Researcher: The target is a PepSY domain-containing protein from Chlorobiales: MKEKPIVDLKEAAQKALDHFYHVSKDAGYQNVAIEEIEKSENGEFWNVTIGYDAPTTDSVYSLSATARRFKILKVDILTEEVVSMKIRTFG

The starting antibody Fv, with heavy (HC) and light (LC) chains each numbered sequentially, is: VH: DVQLVESGGGLVQPGGSRKLSCAASGFTFSKYHMHWVRQAPEKGLEWVAYIIHKTNFSYYADTVKGRFTISRDNPKNTLFLQMTSLRSEDTAMYYCARSPSSYIDQTQDMDVWGAGTTVTVSS VL: DIQLTQSPASLAVSLGQRVTISCRASESLDSHIFSTFQWYQQKPGQPPKLLIYAIENLESGVPARFSGSGSGTDFSLNIHPVEEDDIAMYFCQQGTLNKATFGGGTKLEIK

Modelled complex:
Amino acid sequence: MKEKPIVDLKEAAQKALDHFYHVSKDAGYQNVAIEEIEKSENGEFWNVTIGYDAPTTDSVYSLSATARRFKILKVDILTEEVVSMKIRTFG
Amino acid sequence: DVQLVESGGGLVQPGGSRKLSCAASGFTFSKYHMHWVRQAPEKGLEWVAYIIHKTNFSYYADTVKGRFTISRDNPKNTLFLQMTSLRSEDTAMYYCARSPSSYIDQTQDMDVWGAGTTVTVSS
Amino acid sequence: DIQLTQSPASLAVSLGQRVTISCRASESLDSHIFSTFQWYQQKPGQPPKLLIYAIENLESGVPARFSGSGSGTDFSLNIHPVEEDDIAMYFCQQGTLNKATFGGGTKLEIK
């Protein structure tokens, strides 16, 4: 049986970014950046934090306002699959 | 042969509109990010806009945001730049260029360029 | 936005000499995950051509007399020995995932 190579940091970042673009393609998000990349404590995942500007829903002023939001994506080191994408908050 | 060919340039009045096209051949177009870069006469290069290889995510220089729209038709191997509210400072040679999508640290490596098409904004 | 300042704006050198073109970024590129840095050559009447990608890597077909280096805010393109075919404009460029900027250019002539 062939063992699959361990997914490196750059490959994990690319997989996370591709997944984010795919699922978010119609959301109006802008200024996408990779903010952090960490290997999980148990070593099984890359945790990739993606920041982006999202449109606000404040209709009172009807402005093209945005707010900065963050998602954290888990990329399985062995399978290369994004296994979750969750809201991340700081503080 | 990998090739990019721009078209649609010409003379236009201030406040007018123009749509540029870039025809791609010799490579799998949908695997590449695409850019527009312009160069005013006897001036340097100015990045204008960029569009992701398989999505509708696009990014613009502040100088054109709100006036220009980048788009692509992957089945037809064609990149577009819709320009509106044109100003004299938009006068330039417009190049299309591609960059790789496979490497996150190479998304801005514009490795193939077209020969350009000239837009002249004059009253 | 990150501004790139090239120096010198122009220079003329004799064949066989060494040329160093400098490019300074308005903020450190190390503070941006996956920022990138390139050099382009533009000969008269031609579109730009990628020379160096990722700071120091030669694009396929580029002669070994070109080299790139740098980090943080300070980047350099080196040409040694200079040949007549090197008469051109040279541009540095940085990019993040969502924006790119070019330096103002350096004109190289052979005296």
């Amino acid at each position: 049986m062939k063992e699959k190579p361990i997914v490196d940091l750059k490959e994990a970042a690319q997989k996370a970014l591709d997944h984010f673009y795919h699922v978010s393609k119609d959301a109006g998000y802008q200024n996408v950046a990779i903010e952090e990349i960490e290997k999980s404590e148990n070593g099984e995942f890359w945790n990739v934090t993606i920041g982006y500007d999202a449109p606000t829903t404040d209709s009172v002023y009807s402005l093209s306002a945005t707010a900065r939001r963050f998602k954290i994506l888990k990329v399985d080191i062995l399978t290369e699959e994004v296994v979750s994408m969750k809201i991340r908050t700081f503080g | 042969d990998v090739q990019l060919v721009e078209s649609g340039g010409g003379l236009v009045q201030p406040g007018g509109s123009r749509k540029l096209s870039c025809a791609a051949s010799g490579f799998t177009f949908s695997k590449y990010h695409m850019h527009w870069v312009r160069q005013a006469p006897e001036k340097g290069l100015e990045w204008v806009a960029y569009i992701i290889h398989k999505t509708n995510f696009s990014y613009y220089a502040d100088t054109v945001k709100g006036r220009f729209t980048i788009s692509r038709d992957n089945p037809k191997n064609t990149l577009f730049l819709q320009m509106t509210s044109l100003r004299s400072e938009d006068t330039a040679m417009y190049y299309c260029a591609r960059s790789p999508s496979s490497y996150i640290d190479q998304t801005q490596d514009m490795d193939v360029w077209g020969a350009g098409t000239t837009v002249t904004v004059s009253s | 936005d990150i501004q790139l300042t090239q120096s010198p704006a122009s220079l003329a050198v004799s064949l066989g000499q060494r040329v160093t073109i400098s490019c300074r970024a308005s903020e450190s590129l190390d503070s941006h995950i996956f920022s990138t840095f390139q050099w382009y050559q533009q000969k008269p009447g031609q579109p730009p051509k990628l020379l160096i990608y990722a700071i120091e890597n030669l694009e396929s077909g580029v002669p070994a007399r070109f080299s790139g280096s740098g980090s943080g805010t300070d980047f350099s393109l080196n040409i040694h020995p200079v040949e007549e075919d090197d008469i051109a404009m040279y541009f540095c460029q940085q990019g993040t995932l969502n924006k790119a900027t070019f330096g103002g250019g350096t004109k190289l002539e052979i005296k």

Modeller: Every structure here is computed, so each effect on binding is a prediction rather than a measurement.

Researcher: Does HC Phe57Leu + Ser101Asn reduce affinity for the target?

Modeller: Yes, predicted affinity decreases. In the parent, Phe57 of CDR-H2 lies against target Tyr21, Ser24, Lys25, Tyr29 and Val32, while Ser101 of CDR-H3 grazes target Gln14. The variant cannot be placed reliably. Losing the broad ring is the likelier cause, though neither substitution is isolated.

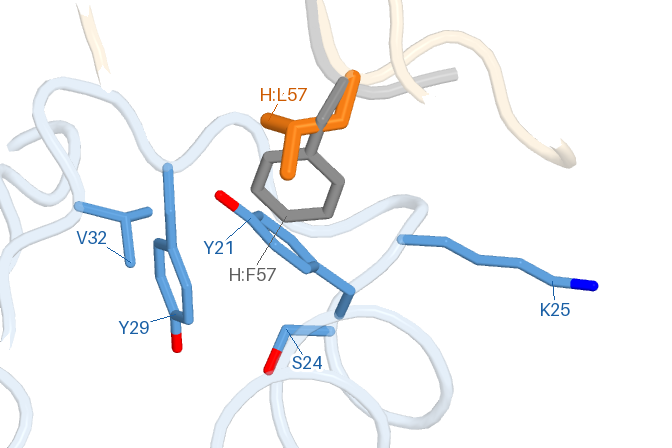
HC Phe57Leu overlaid on the parent's pose near target Tyr21 and Tyr29, with the old side chain gray, the new orange and target residues blue. The close-ups each come from a single predicted structure, whose polar contacts are dashed; the text goes by what most predictions agree on, which may be fewer bonds.

Researcher: Does HC Ile52Thr + Tyr59Phe lose or gain affinity?

Modeller: It gains predicted affinity and becomes the parent. In CDR-H2, Thr52 keeps isoleucine's contact with target Tyr21. Position 59 trades a hydrogen bond to Tyr21 for nonpolar contact with it and target Val32, which may suit this hydrophobic patch. The gain comes despite HC Thr55 leaving Tyr21 and HC Asn56 losing its hydrogen bond to target Asp26.

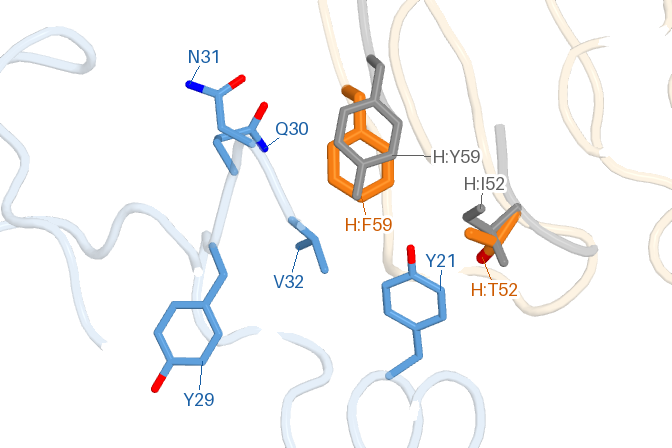
HC Ile52Thr + Tyr59Phe beside target Tyr21 and Val32.

Researcher: State whether HC Thr52Ser + Asp105Asn is favourable for binding.

Modeller: Strongly unfavourable, by prediction, with no dependable binding mode. Serine lacks the methyl group that Thr52 can offer target Tyr21. Neutral asparagine cannot keep the salt bridge from CDR-H3 Asp105 to target Lys10. Either loss could matter.

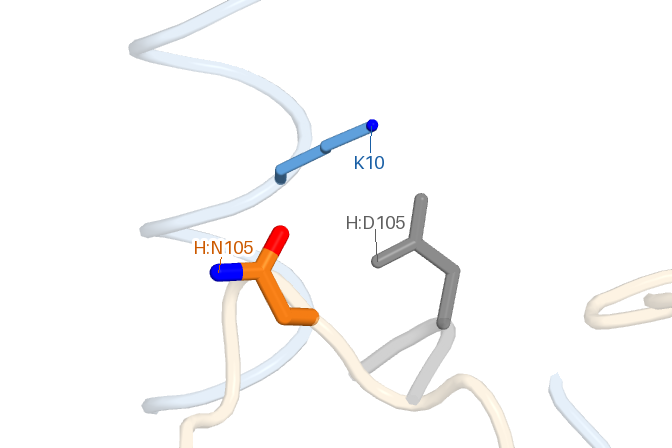
HC Asp105Asn overlaid on the parent's pose near target Lys10.

Researcher: I'm thinking about HC Asp109Arg + LC Ile33Trp. Worth it?

Modeller: Probably not; predicted binding falls steeply. Ile33 in CDR-L1 touches target Ile34, whereas Asp109 has no lasting target contact. The variant's placement is uncertain, so contacts cannot tell us whether the charge reversal or the added bulk is responsible.

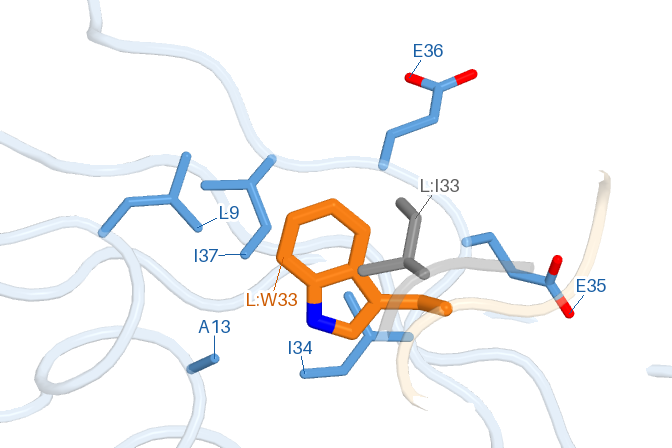
LC Ile33Trp near target Leu9, Ile34 and Ile37.

Researcher: Evaluate LC Phe34Glu + Leu97Val against the parent.

Modeller: It is predicted to underperform badly, with no settled position. Phe34 in CDR-L1 covers target Leu9, Ala13, Ile34 and Ile37, where a helix meets a strand. Leu97 in CDR-L3 reaches target Leu17, Ala33 and Ile34. A charge probably suits this greasy surface poorly, and valine may be too short.

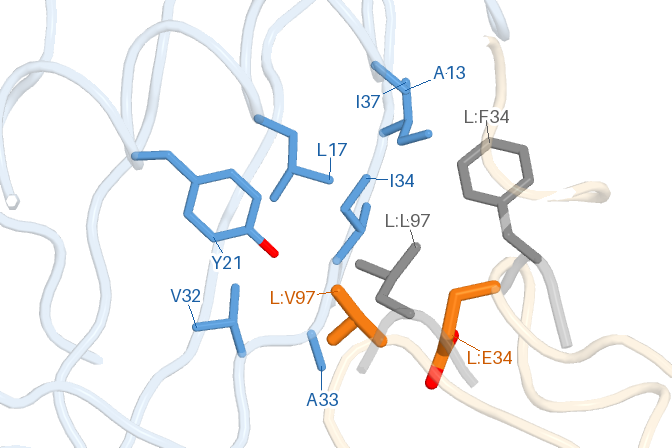
LC Phe34Glu + Leu97Val overlaid on the parent's pose near target Ala13, Leu17 and Ile34.

Researcher: Does HC Phe59Tyr + LC Phe34Asp reduce affinity?

Modeller: Yes, predicted affinity drops sharply, and the docking is unreliable. Tyr59 restores a hydroxyl beside target Tyr21 and Val32, which the starting design accommodated. I therefore suspect Asp34 more, since it again puts a carboxylate where a ring covered target Leu9 and Ile37.

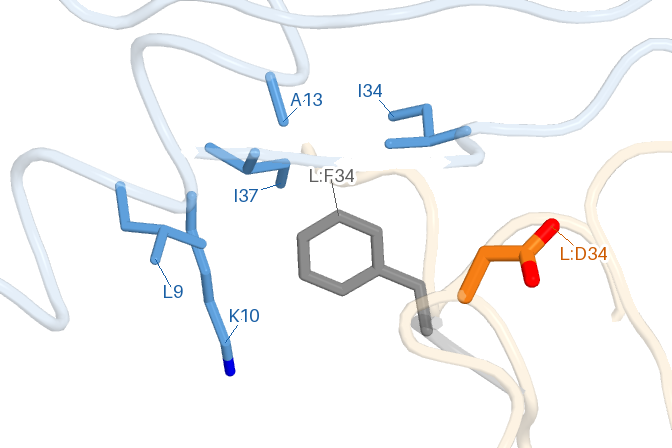
LC Phe34Asp overlaid on the parent's pose near target Leu9, Ile34 and Ile37.

Researcher: Is HC Ser101Arg + LC Asn98Asp a loss or a gain?

Modeller: A large predicted loss, leaving no trustworthy complex. Asn98 in CDR-L3 hydrogen-bonds to the backbone of target Val32, and aspartate's side chain could not donate such a bond. Arginine may also crowd the spot where Ser101 brushes target Gln14.

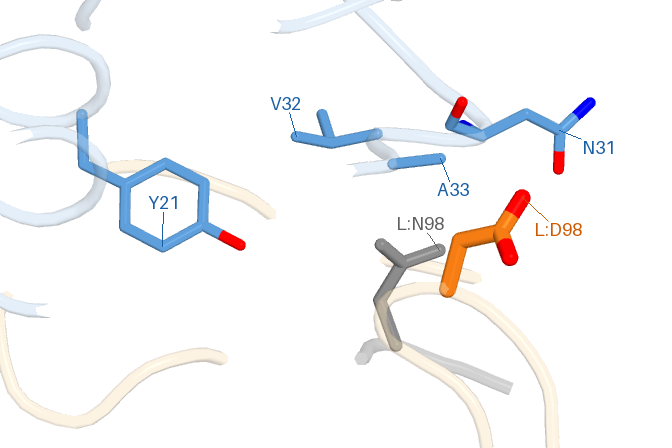
LC Asn98Asp overlaid on the parent's pose near target Asn31 and Val32.

Researcher: Is HC Phe57Thr + Ser58Arg + Ile104Met + LC Ile33Leu favourable or unfavourable?

Modeller: It is predicted to be very unfavourable and finds no convincing fit. Threonine probably cannot fill Phe57's place around target Phe20, Tyr21 and Tyr29. But the variant also alters Ile104, which meets target Ala13, Gln14 and Leu17, and Ile33, which meets target Ile34. Ser58 has no regular partner. Blame cannot be assigned.

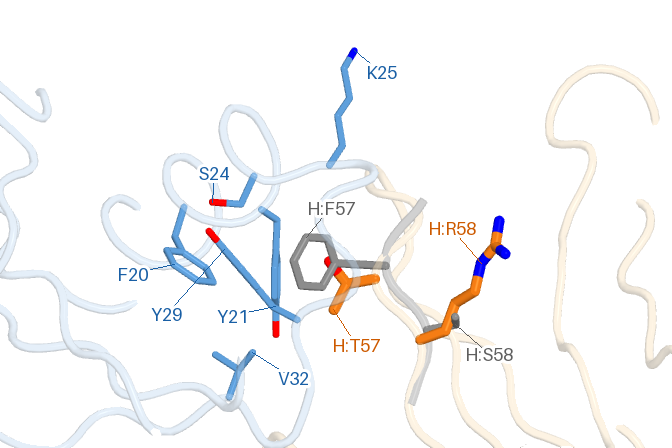
HC Phe57Thr + Ser58Arg overlaid on the parent's pose near target Phe20, Tyr21 and Tyr29.

Researcher: Would HC Phe57Asp + Ser101Ala be worth making?

Modeller: Probably not; binding is expected to weaken greatly, and no clear arrangement emerges. Alanine changes only a glancing contact with target Gln14. Aspartate seems more damaging, putting a small charged group where a ring lay among target Tyr21, Tyr29 and Val32.

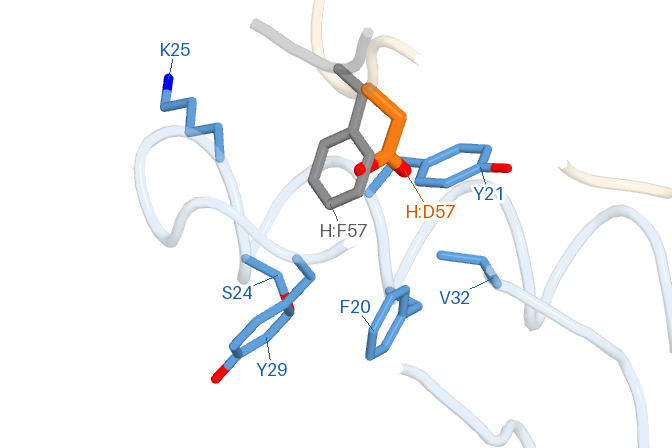
HC Phe57Asp overlaid on the parent's pose near target Tyr21, Tyr29 and Val32.

Researcher: How does HC His53Asn + Lys54Glu + Ser102Asp + LC Ile33Trp compare with the parent?

Modeller: It is predicted to outperform it and is carried forward. Where Ile33 reached only target Ile34, Trp33 also covers Leu9 and Ile37 and hydrogen-bonds to the Glu35 backbone. Position 54 exchanges a faint touch on target Asp18 for a bond from its own backbone to target Lys25. Asp102 now skims target Gln14, position 53 still has no partner, and HC Thr55 regains target Tyr21. Tryptophan's wider coverage plausibly helps, though credit is shared, and the earlier Trp33 variant's setback now points toward HC Asp109Arg.

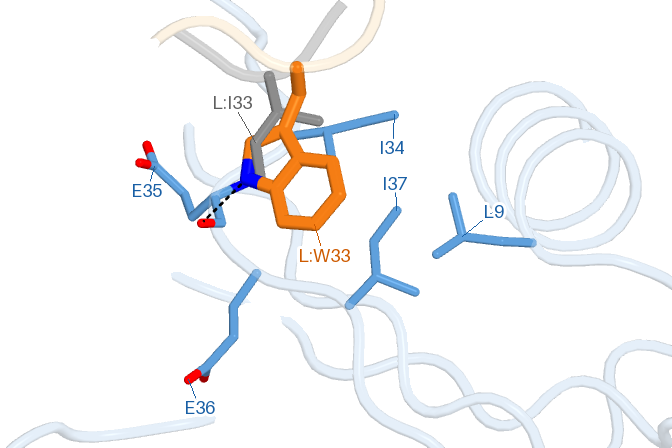
LC Ile33Trp beside target Leu9, Ile34, Glu35 and Ile37.

Researcher: Does HC Phe57Leu alone reduce affinity?

Modeller: Yes, predicted affinity falls a long way, and the binder has no secure placement. This isolates position 57. Leucine is hydrophobic too, so the site between target Tyr21, Tyr29 and Val32 apparently needs the size or flatness of a ring.

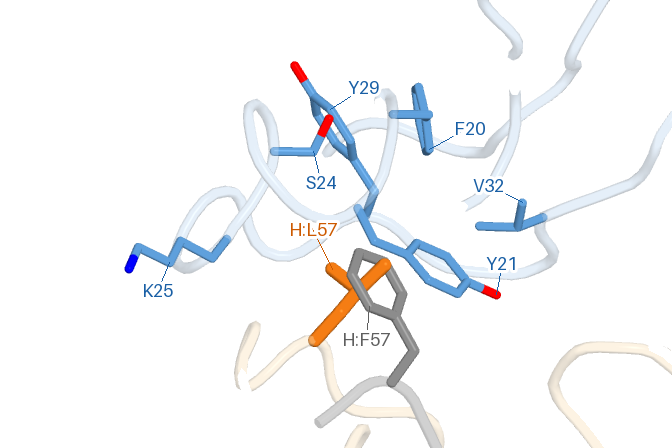
HC Phe57Leu near target Tyr21, Tyr29 and Val32.

Researcher: Does HC Thr55Ser + Ser101Asp + LC Trp33Ile + Asn98Leu lose or gain affinity?

Modeller: It loses heavily in the prediction, and its orientation is unresolved. In the parent, Thr55 touches target Tyr21 and His22, Ser101's backbone bonds to target Gln14, and Asn98 lightly meets target Val32 and Ala33. Removing Trp33's broad coverage is a plausible cause, but any of these substitutions could contribute.

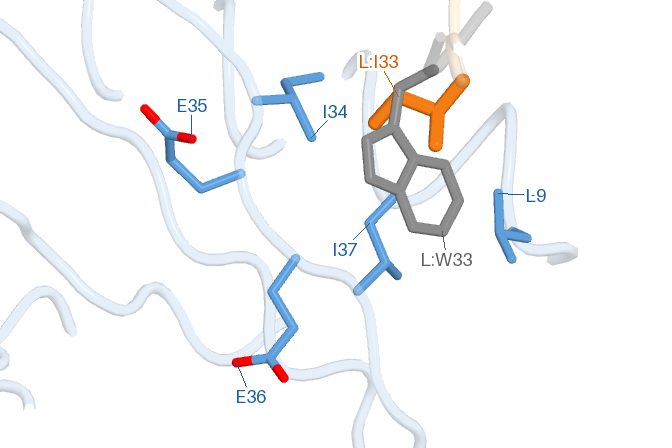
LC Trp33Ile overlaid on the parent's pose near target Leu9, Ile34 and Ile37.

Researcher: State whether HC Tyr50Ser + Glu54Ser is favourable.

Modeller: Markedly unfavourable in the model, with no credible docking. The contacts explain little: Tyr50 makes no consistent one, and Glu54 bonds to target Lys25 through backbone atoms that serine shares. Tyr50 might support the loops, or Glu54's charge might help.

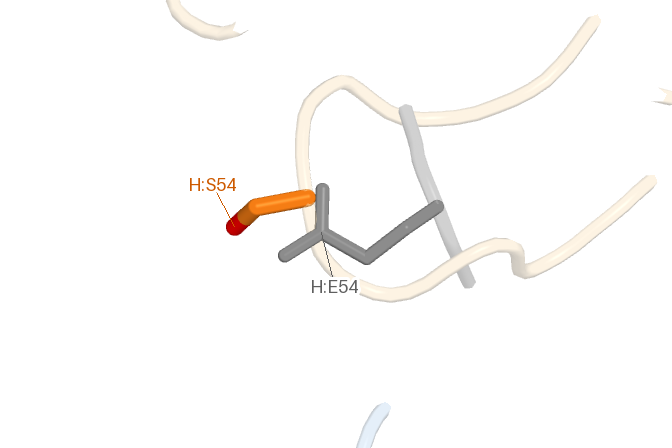
HC Glu54Ser, with no target residue close enough to be drawn.

Researcher: I'm considering HC Thr55Glu + LC Phe34Trp. Worth it?

Modeller: Probably not; a major drop in binding is predicted, without a well-defined complex. Tryptophan may be too large for Phe34's place among target Leu9, Lys10, Ala13, Ile34 and Ile37. Equally, glutamate may sit poorly where Thr55 meets target Tyr21 and His22.

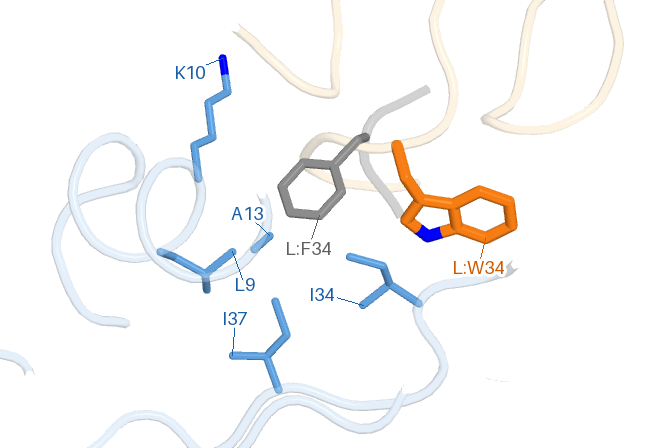
LC Phe34Trp near target Leu9, Ala13 and Ile37.

Researcher: Evaluate HC Ser101Glu + Tyr103Trp.

Modeller: It is expected to fall far short of the parent. In CDR-H3, Tyr103 only skirts target Gln14, while Trp103 rests against Gln14 and Tyr21. However, position 101 loses its backbone bond to Gln14, HC Thr52 leaves Tyr21, and HC Ile104 leaves target Ala13 and Leu17. New contacts by LC Trp33 and Phe34 along the helix suggest the binder shifts to a poorer fit.

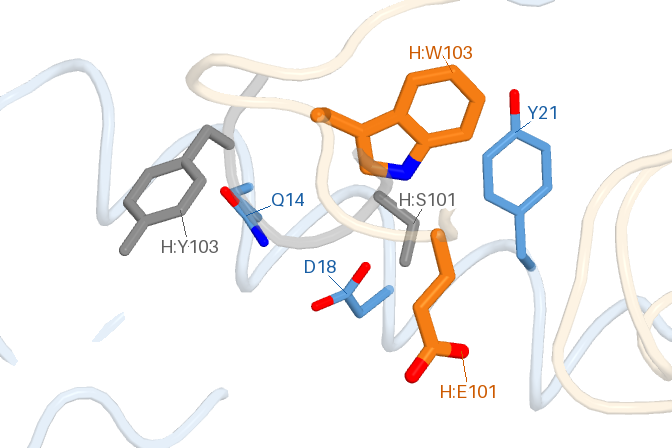
HC Ser101Glu + Tyr103Trp near target Gln14, Asp18 and Tyr21.

Researcher: Does HC Phe59Tyr + Ser99Ala + Tyr103Ser + LC Trp33Ile reduce affinity?

Modeller: Yes, predicted affinity is much lower. Tyr59 keeps target Val32, adds Asn31 and bonds to Tyr21, while Ser103 loses the light touch on target Gln14. Position 99 stays uninvolved. Ile33 abandons the target strand for helix residues Leu9, Lys10 and Ala13. HC Thr52 also loses Tyr21, and HC Ile104 its bond to Gln14, so the interface again seems to slip.

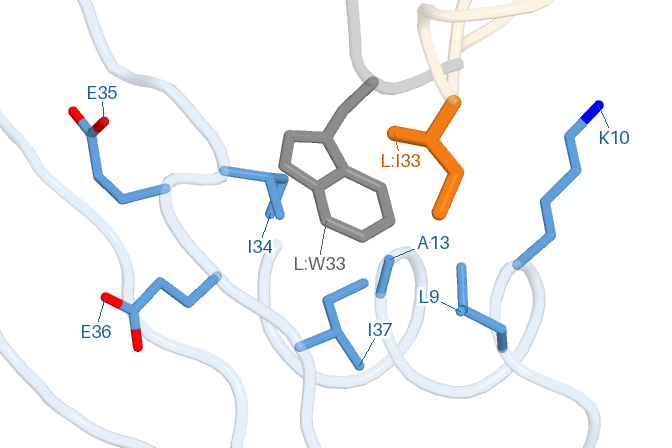
LC Trp33Ile near target Leu9, Lys10, Ala13 and Ile34.

Researcher: Is HC Ile104Pro a loss or a gain?

Modeller: A predicted gain, making it the parent. Ile104 touches target Ala13, Gln14, Leu17 and Ile34, with a backbone bond to Gln14. Proline gives up that bond and meets target Lys10 and Gln14. HC Tyr103 now lies against target Lys10 and Glu11, and LC Asn98 reaches target Asn31. Proline restricts the backbone, so it may hold CDR-H3 in a shape that serves its neighbours.

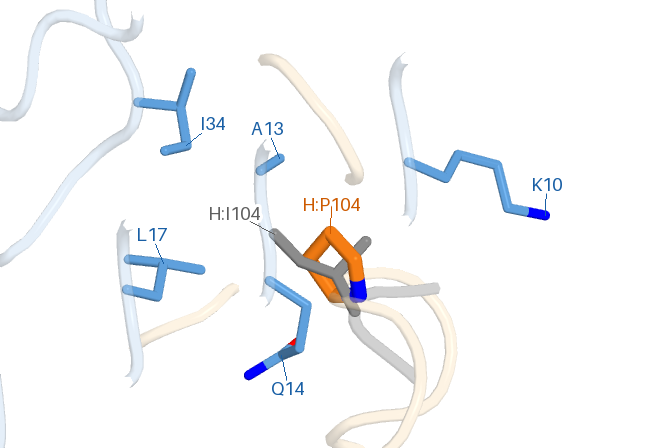
HC Ile104Pro near target Lys10, Gln14 and Leu17.

Researcher: Is HC Asn56Gly + LC Asn57Lys favourable or unfavourable?

Modeller: Favourable, by prediction, and both are kept. The contacts do not show why: HC position 56 grazes target Lys25 before and after, and LC position 57, in CDR-L2, never engages the target steadily. Glycine might ease the CDR-H2 turn.

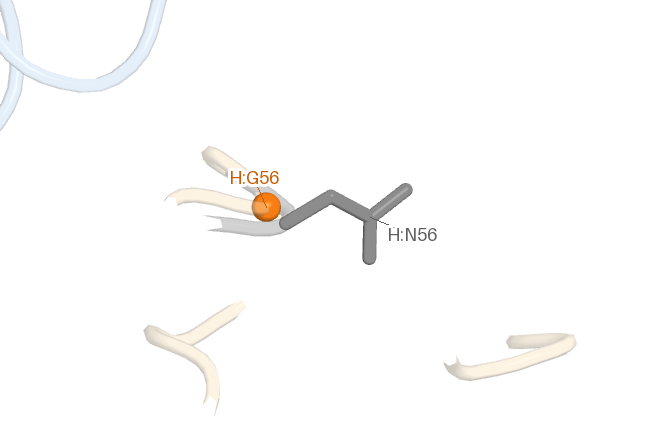
HC Asn56Gly, with no target residue close enough to be drawn.

Researcher: Which design is best overall?

Modeller: That last variant, which has a confidently modelled interface and is predicted to bind far better than the start. It carries HC Ile52Thr + His53Asn + Lys54Glu + Asn56Gly + Tyr59Phe + Ser102Asp + Ile104Pro and LC Ile33Trp + Asn57Lys.

Its sequence is: VH: DVQLVESGGGLVQPGGSRKLSCAASGFTFSKYHMHWVRQAPEKGLEWVAYITNETGFSFYADTVKGRFTISRDNPKNTLFLQMTSLRSEDTAMYYCARSPSDYPDQTQDMDVWGAGTTVTVSS VL: DIQLTQSPASLAVSLGQRVTISCRASESLDSHWFSTFQWYQQKPGQPPKLLIYAIEKLESGVPARFSGSGSGTDFSLNIHPVEEDDIAMYFCQQGTLNKATFGGGTKLEIK

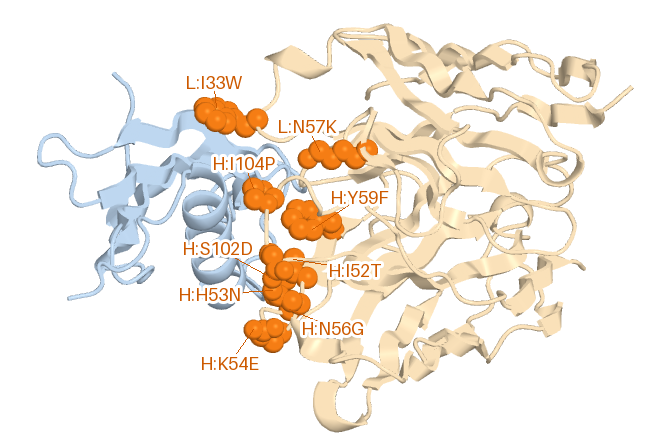
The final complex, with the target pale blue, the binder pale orange and side chains that differ from the start as orange spheres.

Researcher: What does this target want from a binder?

Modeller: The predictions favour aromatic coverage of two hydrophobic patches. Around target Tyr21 and Val32, that means HC Phe57 and Phe59, with the small Thr52 and Thr55 alongside. Over target Leu9, Ile34 and Ile37, it means LC Trp33 and Phe34. Between the patches, nonpolar LC Leu97 covers target Leu17, and LC Asn98 hydrogen-bonds to the target Val32 backbone. At target Lys10, they favour a salt bridge from HC Asp105, next to Tyr103 and a rigid Pro104.

The best-isolated evidence is for Phe57 and Pro104, since other positions change only in combination. The predictions argue against replacing the ring at HC 57 and, less directly, against putting charge or extra bulk at LC 34, neutralising HC Asp105, or enlarging HC Ser101.